# Tuning a helical minibinder against a Streptomyces SH3 domain-containing protein

Target, an SH3 domain-containing protein from Streptomyces (possibly one domain of it): MRGLRPALIGAGIAGALMAAASTAPAQAVSSPAAATHVSPARALLWIPSTGGWIKTCKESTCSKVVYAANRDQLWGIRYENNRFGNRWYQVVTVAGDRGWIWCGNTEAPCHD

Starting binder, 66 residues: DEELRRLQVAAFREYYRRVRRNGPTPSSLALLRALRDVMEDEFGDYPGFLSELDAAIAEVEAELAQ

The predicted pose of the binder on its target:
């Protein structure tokens, strides 16, 4: 994992032009980091919701897909920061819905 | 993405063991299908993994048809 471009976990992000959208973390500026490594084991464990909408994209204004009730277990795929620097998790519900949930509506970390 | 891929494979295998132990449901089939689609979309073709997902889905489909 050394030399891993942190981009890896937010792989889709890391390549991203969105590096420019990162408003907070200076670390994201270096070629990789950024993206930042959440512990992969925790990212792959069932992520408990604390109550919040799963949405079609990584912003609060995105369309709603399905509500994830408190204690719902979500299959975590990866996370990415949106253009405001807020972490969102890409998840799949036990019913098979897919989308993005803001980290603050989960027990998963919002920061490394 | 190699680390993420390996972790997804491990998580899938653990989940699928539970599905087989506890018996599949329509929800477990829906989740497996969604995972298959997401893994293909996000990580491309992992020759062993997508085949493994397809096999699991077929097995669950067959069991639910009983």
């Amino acid at each position: 994992m050394r030399g891993l471009r942190p981009a890896l976990i937010g792989a889709g992000i890391a390549g991203a032009l969105m590096a420019a959208a990162s408003t907070a973390p200076a670390q994201a500026v270096s070629s990789p980091a950024a993206a930042t490594h959440v512990s992969p084991a925790r990212a792959l464990l069932w992520i408990p919701s604390t109550g919040g909408w799963i949405k079609t994209c990584k912003e609060s204004t995105c369309s709603k897909v399905v509500y994830a009730a408190n204690r719902d277990q979500l299959w975590g795929i990866r996370y990415e920061n949106n253009r405001f620097g807020n972490r969102w998790y890409q998840v799949v519900t036990v019913a098979g819905d897919r989308g993005w949930i803001w980290c603050g509506n989960t027990e998963a970390p919002c920061h490394d | 993405d190699e680390e993420l891929r390996r972790l997804q494979v491990a998580a899938f295998r653990e989940y699928y063991r539970r599905v087989r132990r506890n018996g599949p449901t329509p929800s477990s089939l829906a989740l497996l299908r969604a995972l298959r689609d997401v893994m293909e979309d996000e990580f491309g073709d992992y020759p062993g993994f997508l085949s493994e997902l397809d096999a699991a889905i077929a097995e669950v489909e067959a069991e639910l048809a009983q």

The site centers on the target's strand residues W75 to R78. Around them lie hydrophobic L44, W46 and V92, a turn at V94 to G96, and polar Q90 and R98. The binder presents two helices. From the first, Q8 hydrogen-bonds to W75 and the backbone of G76 and I77, while A11 and Y15 rest against W75. From the second, L31, L35 and V38 meet V92, W75 and I77 respectively, and D41 and E42 pair with R98 and R78.

All structures and outcomes here are model predictions, untested by experiment. Mutations are always in the binder, and each trial builds on the current lead, the best design so far.

## Trial 1: E14R+Y16H

The first pair modeled is E14R+Y16H, and it appears to enhance binding. Neither first-helix position touches the target consistently, before or after. The binder shifts on the site, but no contact at these positions explains the gain. Both mutations are carried forward.

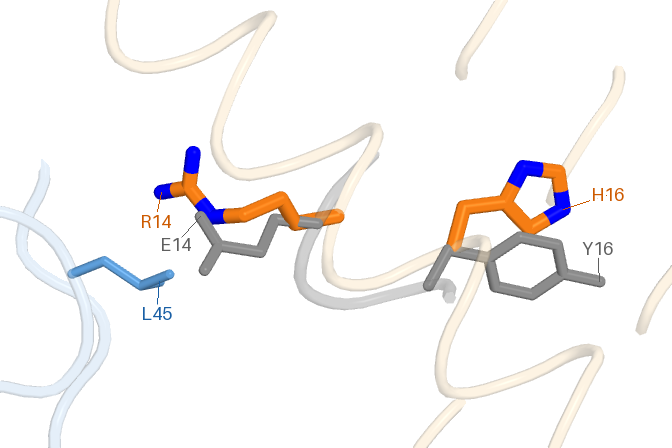
E14R+Y16H near target L45, with old side chains in gray, new ones in orange and target residues in blue. These views use one predicted model apiece and draw its polar contacts as dashes; the text goes by what most predictions agree on, which may be fewer bonds.

## Trial 2: D1F+M39I

Against the current lead, the predicted outcome for D1F+M39I is a heavy loss. The binder's terminal D1 only grazes target A7, and M39, in the second helix, only grazes target I77. The variant has no reliable docking position. Such marginal contacts explain little, and either mutation could be responsible.

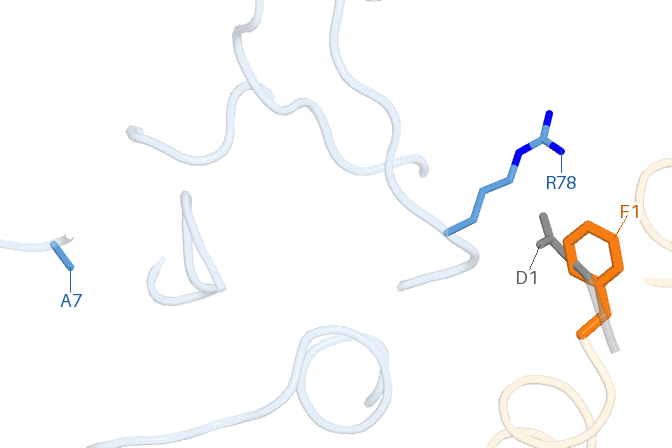
D1F with target A7 and R78.

## Trial 3: L31N

L31N probably makes a much worse binder. In the current lead, L31 lies against target W75 and V92; with asparagine, the model cannot place the binder confidently. A polar amide presumably makes a poor partner for this greasy patch.

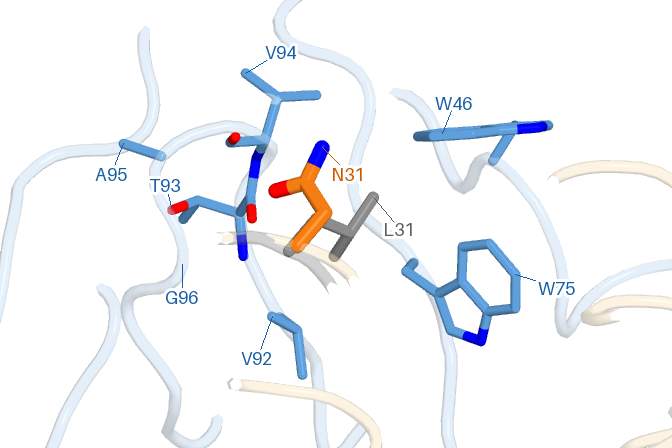
L31N, overlaid on the earlier pose, with target W46, W75 and V92 to G96.

## Trial 4: L4F+V38I

Engineered into the current lead, L4F+V38I is predicted to loosen binding. Near the start of the first helix, L4 merely brushes the target, whereas F4 packs against I77 and R78. I38 keeps valine's partners, target I77 and R98. The added hydrophobic contact brings no net benefit, and the contacts do not reveal which mutation costs more.

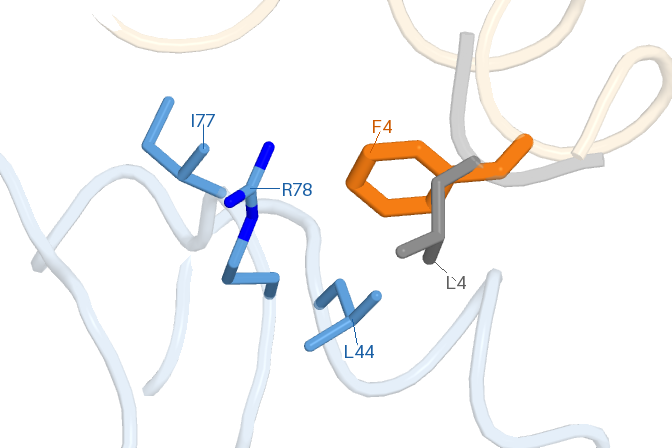
L4F with target L44, I77 and R78.

## Trial 5: L7A+F43L

With L7A+F43L, predicted binding weakens sharply. Binder L7 rests on target A41, and F43, just past the second helix, lightly touches target I77 and R78. Both side chains shrink, and no dependable complex emerges. Lost hydrophobic surface is a plausible cause, though the two effects cannot be separated.

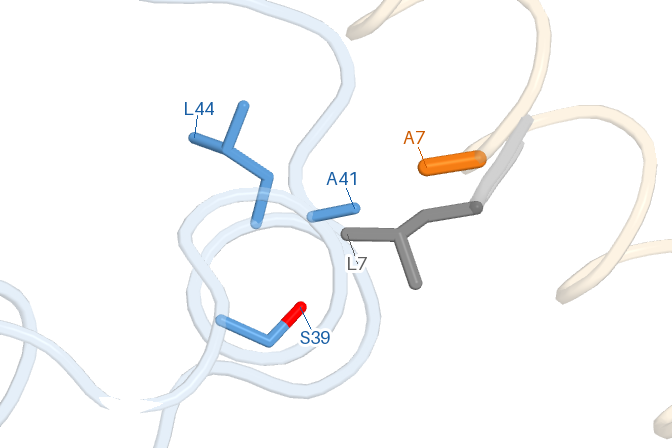
L7A with target S39, A41 and L44.

## Trial 6: L31F

Modeled on its own, L31F appears to impair binding severely. Leucine contacts target W75 and V92, while phenylalanine contacts W46, W75 and V94. Binder L4 picks up target L44, but Q8 loses its hydrogen bond to W75 and Y15 loses its packing there. In this background, the ring seems to be accommodated at the first helix's expense.

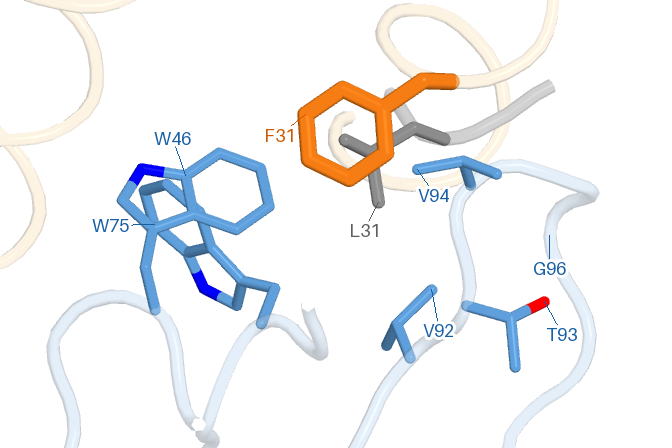
L31F with target W46, W75, V92 and V94.

## Trial 7: R5M

The predicted result for R5M is a gain. Neither arginine nor methionine at this first-helix position holds a contact with the target. Elsewhere, binder F43 settles against target R78, and L31 leaves V92 to sit on W46, W75 and V94. Removing a positive charge might suit an arginine-bearing site, but the effect looks indirect. R5M joins the current lead.

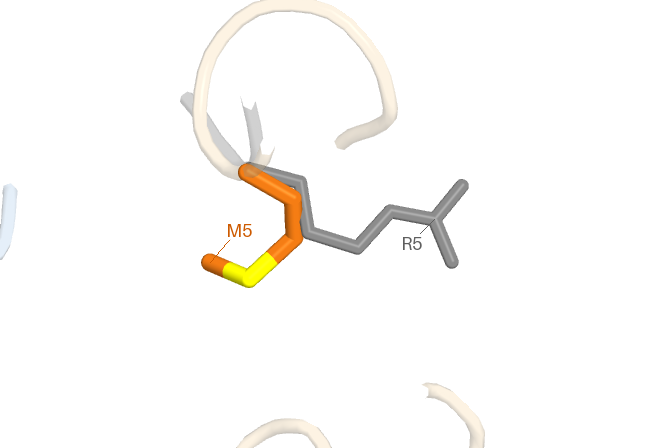
R5M, with no target residue close enough to be drawn.

## Trial 8: L31E+L35I

L31E+L35I is likely a far poorer binder. Both leucines press on target W75 from the second helix, and the variant finds no convincing pose. Burying a carboxylate among hydrophobic residues should be costly, which fits the result for L31N, but L35I may contribute too.

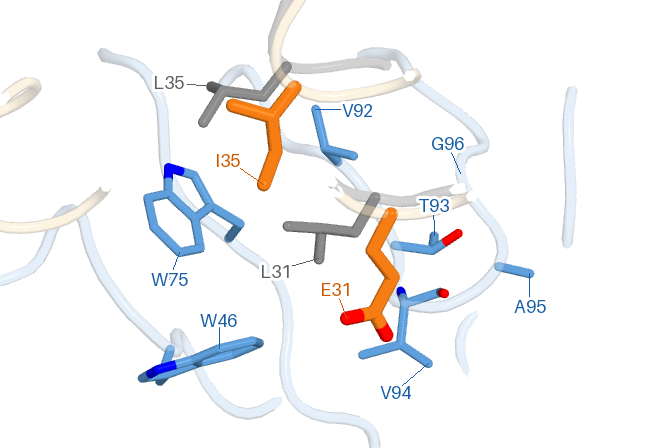
L31E+L35I, overlaid on the earlier pose, with target W46, W75 and V92 to G96.

## Trial 9: A11G

Introduced into the current lead, A11G tightens predicted binding. Alanine's methyl group packs against target L45 and W75, whereas glycine hardly reaches them. Glycine usually destabilizes a helix, so the gain is unexpected. Removing the methyl may relieve crowding beside W75, though the contacts do not establish that. A11G is kept.

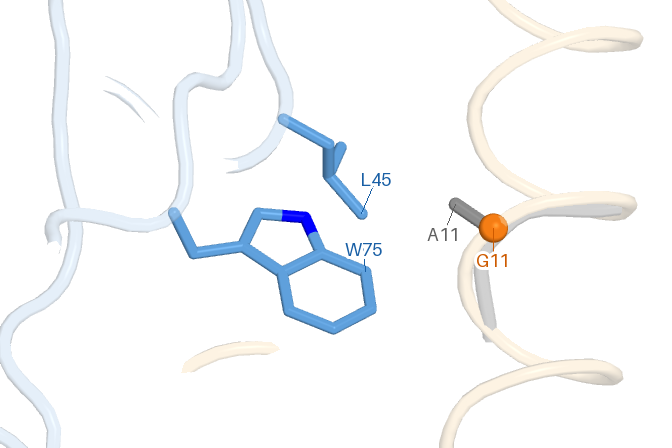
A11G with target L45 and W75.

## Trial 10: Q8V+L31I

With Q8V+L31I, modeled binding falls steeply. Valine cannot make glutamine's side-chain hydrogen bonds to target W75, G76 and I77, and isoleucine changes the shape offered to W46, W75 and V94. The binder no longer docks with any confidence, and either mutation might be enough.

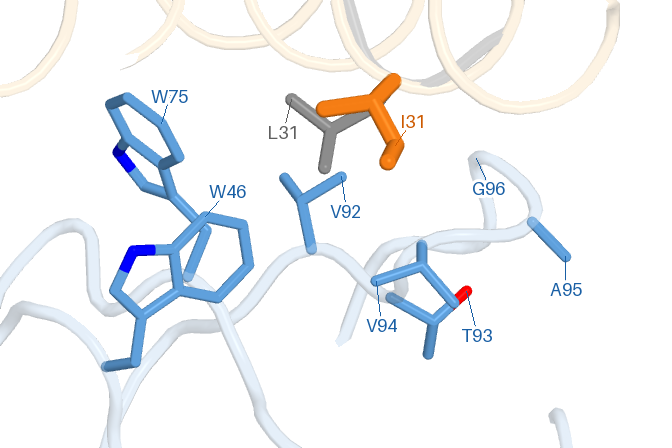
L31I, overlaid on the earlier pose, with target W46, W75 and V92 to G96.

## Trial 11: A30V+D41R

The model suggests that A30V+D41R greatly impairs binding. Binder A30 skims the target's turn at A95 and G96, and D41 forms a salt bridge with target R98. The variant's placement is uncertain. Setting arginine against arginine is the obvious suspect, although valine could also crowd the turn.

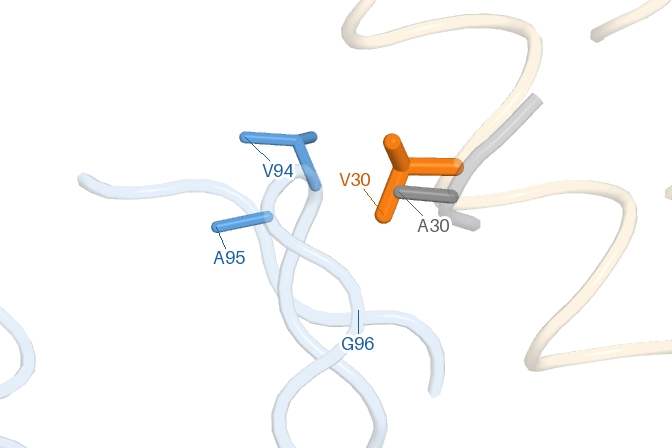
A30V with target V94, A95 and G96.

## Trial 12: Q8N

For Q8N, the computed outcome is a large loss. Asparagine still hydrogen-bonds to target W75 and the I77 backbone, but the bond to the G76 backbone disappears. New packing of binder L4 on target R78 does not compensate. The amide is the same, one methylene shorter, so reach and geometry seem to matter here.

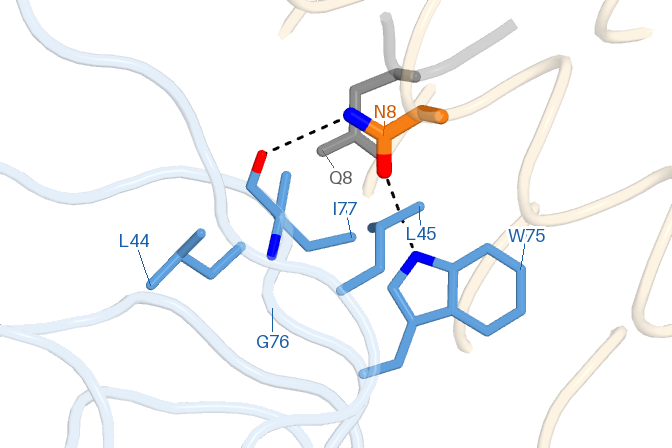
Q8N with target L44, L45, W75, G76 and I77.

## Trial 13: D41W

D41W probably makes a worse binder. Aspartate packs and pairs with target R98, while tryptophan finds no lasting contact. Binder E42 also loses a salt bridge it makes to R98 in the current lead, although L4 gains packing on target R78. Together with the D41R variant, this suggests that R98 favors an acidic partner.

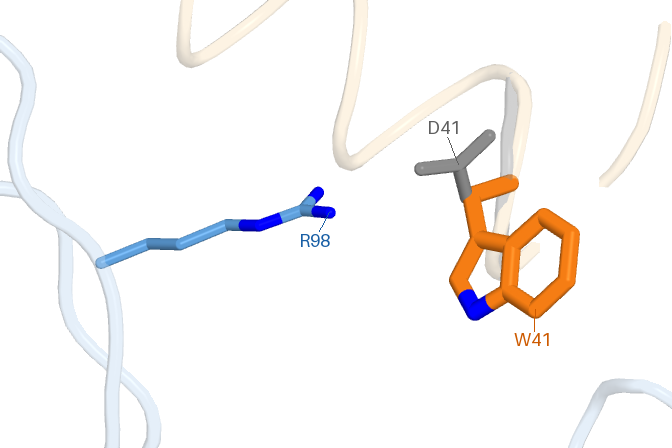
D41W with target R98, the old binder overlaid on the new pose.

## Trial 14: L4W+R18T

Built into the current lead, L4W+R18T is expected to loosen binding drastically. W4 spreads over target I77, R78 and Y79, while T18 gives up arginine's faint contact with target W46. The binder shifts, and Q8 loses its bond to the I77 backbone. As with F4, extra packing accompanies a poorer result, but neither aromatic is tried alone.

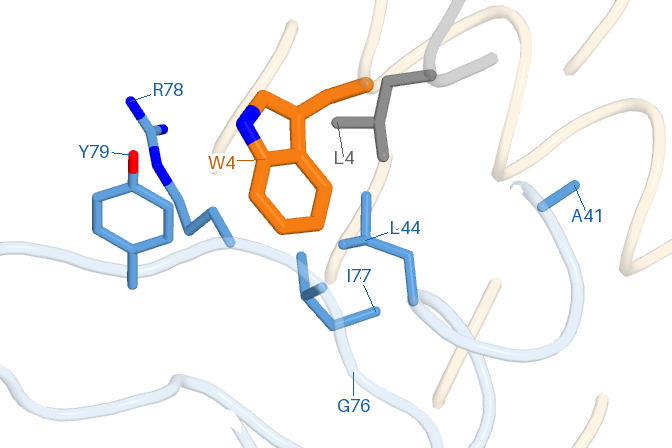
L4W with target A41, L44 and G76 to Y79.

## Trial 15: R18Y+F43Y

With R18Y+F43Y, predicted binding deteriorates badly. Binder R18 is only at the fringe of target W46, whereas F43 lies against target I77 and R78. No trustworthy pose remains. The added hydroxyl at 43 may be hard to accommodate, but the new ring at 18 could also be responsible.

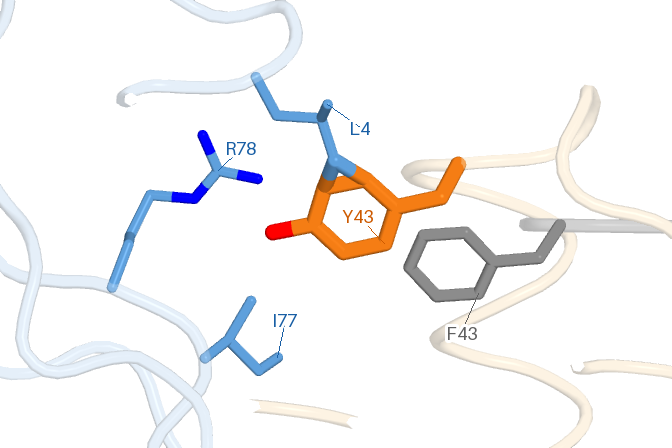
F43Y with the target's L4, I77 and R78.

## Trial 16: L31A

In the model, L31A appears to undermine binding severely. Leucine spans target W46, W75 and V94, and with alanine the binder has no well-defined seat. A methyl group is presumably too small to cover this patch, so the position seems to need bulk as well as nonpolar character.

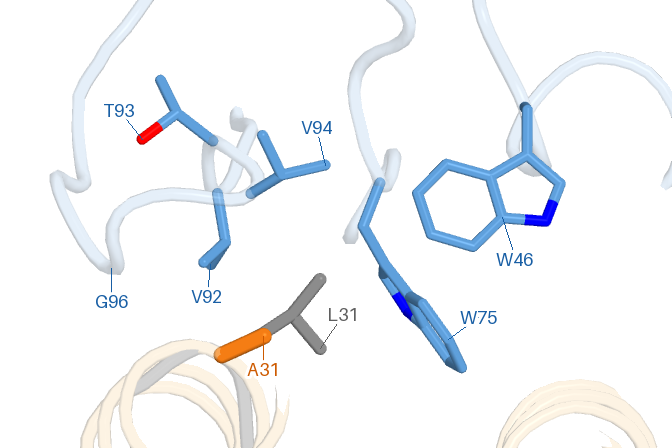
L31A, overlaid on the earlier pose, with target W46, W75, V92 and V94.

## Trial 17: L31F+D37E

Relative to the current lead, L31F+D37E is a predicted gain. F31 keeps target W46, W75 and V94 and adds V92. Farther along the helix, D37 scarcely reaches target R98, but the longer E37 forms a salt bridge with it. Binder S27 gains a hydrogen bond to the target's V94 backbone. Y15 again leaves W75, and Q8 loses the I77 backbone, but this time Q8 keeps its bond to W75.

Why does this differ from trial 6? D37E accompanies the ring, and R5M and A11G are now present. Glycine may make room around W75, or the salt bridge may outweigh the ring's cost; no variant settles this. Both mutations are carried forward.

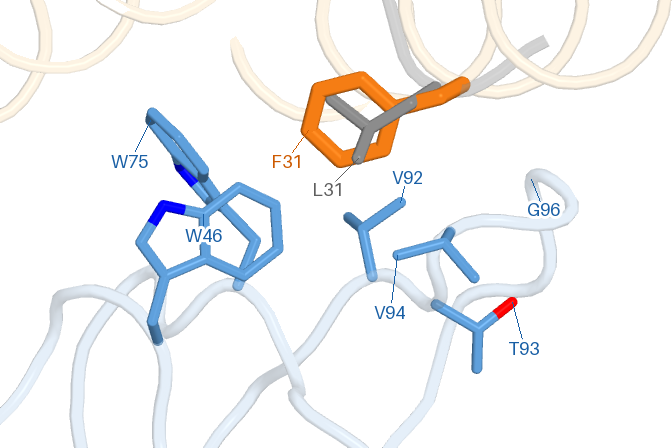
L31F with target W46, W75, V92 and V94.

## Trial 18: L35I

L35I is probably a much weaker binder. Isoleucine still contacts target W75, but the whole binder moves. Q8 regains the target's I77 backbone and V38 reaches target V92, while the S27 hydrogen bond, the E37 salt bridge and E42's packing on target Q90 all disappear. Branching close to the backbone seems to change how the second helix sits on W75.

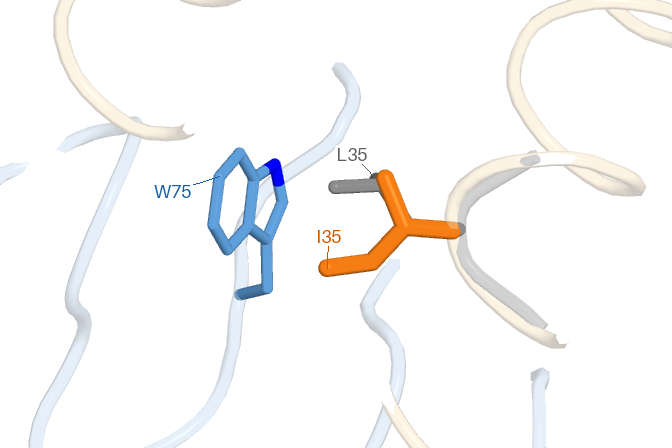
L35I with target W75, the old binder overlaid on the new pose.

## The resulting design

The best design comes from trial 17 and carries R5M+A11G+E14R+Y16H+L31F+D37E. It is predicted to bind far better than the starting design, with a confidently modeled interface.

Final binder: DEELMRLQVAGFRRYHRRVRRNGPTPSSLAFLRALREVMEDEFGDYPGFLSELDAAIAEVEAELAQ

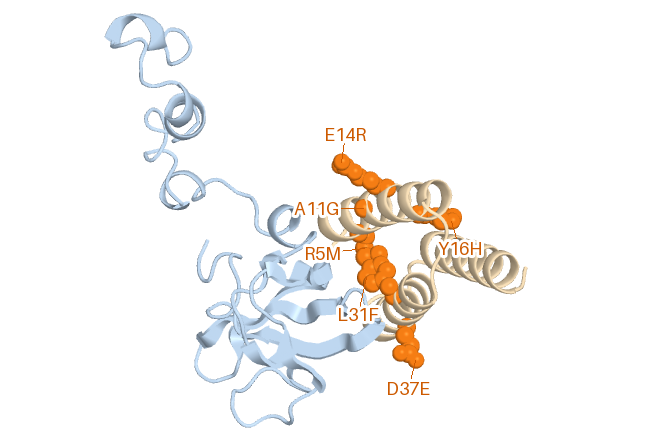
The final complex, with the target in pale blue, the binder in pale orange and side chains that differ from the start as orange spheres.

## What this target wants

The predictions favor a closely fitted hydrophobic surface around target W75. Binder position 31 needs a large nonpolar side chain: leucine, or phenylalanine in the final combination. Small or polar residues fare badly there. Position 35 prefers leucine to isoleucine, and position 11 prefers glycine to alanine. In the final model, binder V38, M39 and F43 cover target I77, Y15 meets W46, and L7 meets A41 and R42.

Around that core, the predictions favor glutamine at binder position 8, long enough to hydrogen-bond to both target W75 and the G76 backbone. They also favor acids facing the target's arginines, with E37 and D41 at R98, and E42 at R78 and Q90.

Avoid shortening Q8 or giving up the acid at 41. Be cautious about aromatics at 4 and about replacing F43, although that evidence comes only from paired mutations. Finally, positions away from the interface can improve predicted binding, and a mutation that loses in one background can belong to a better design in another.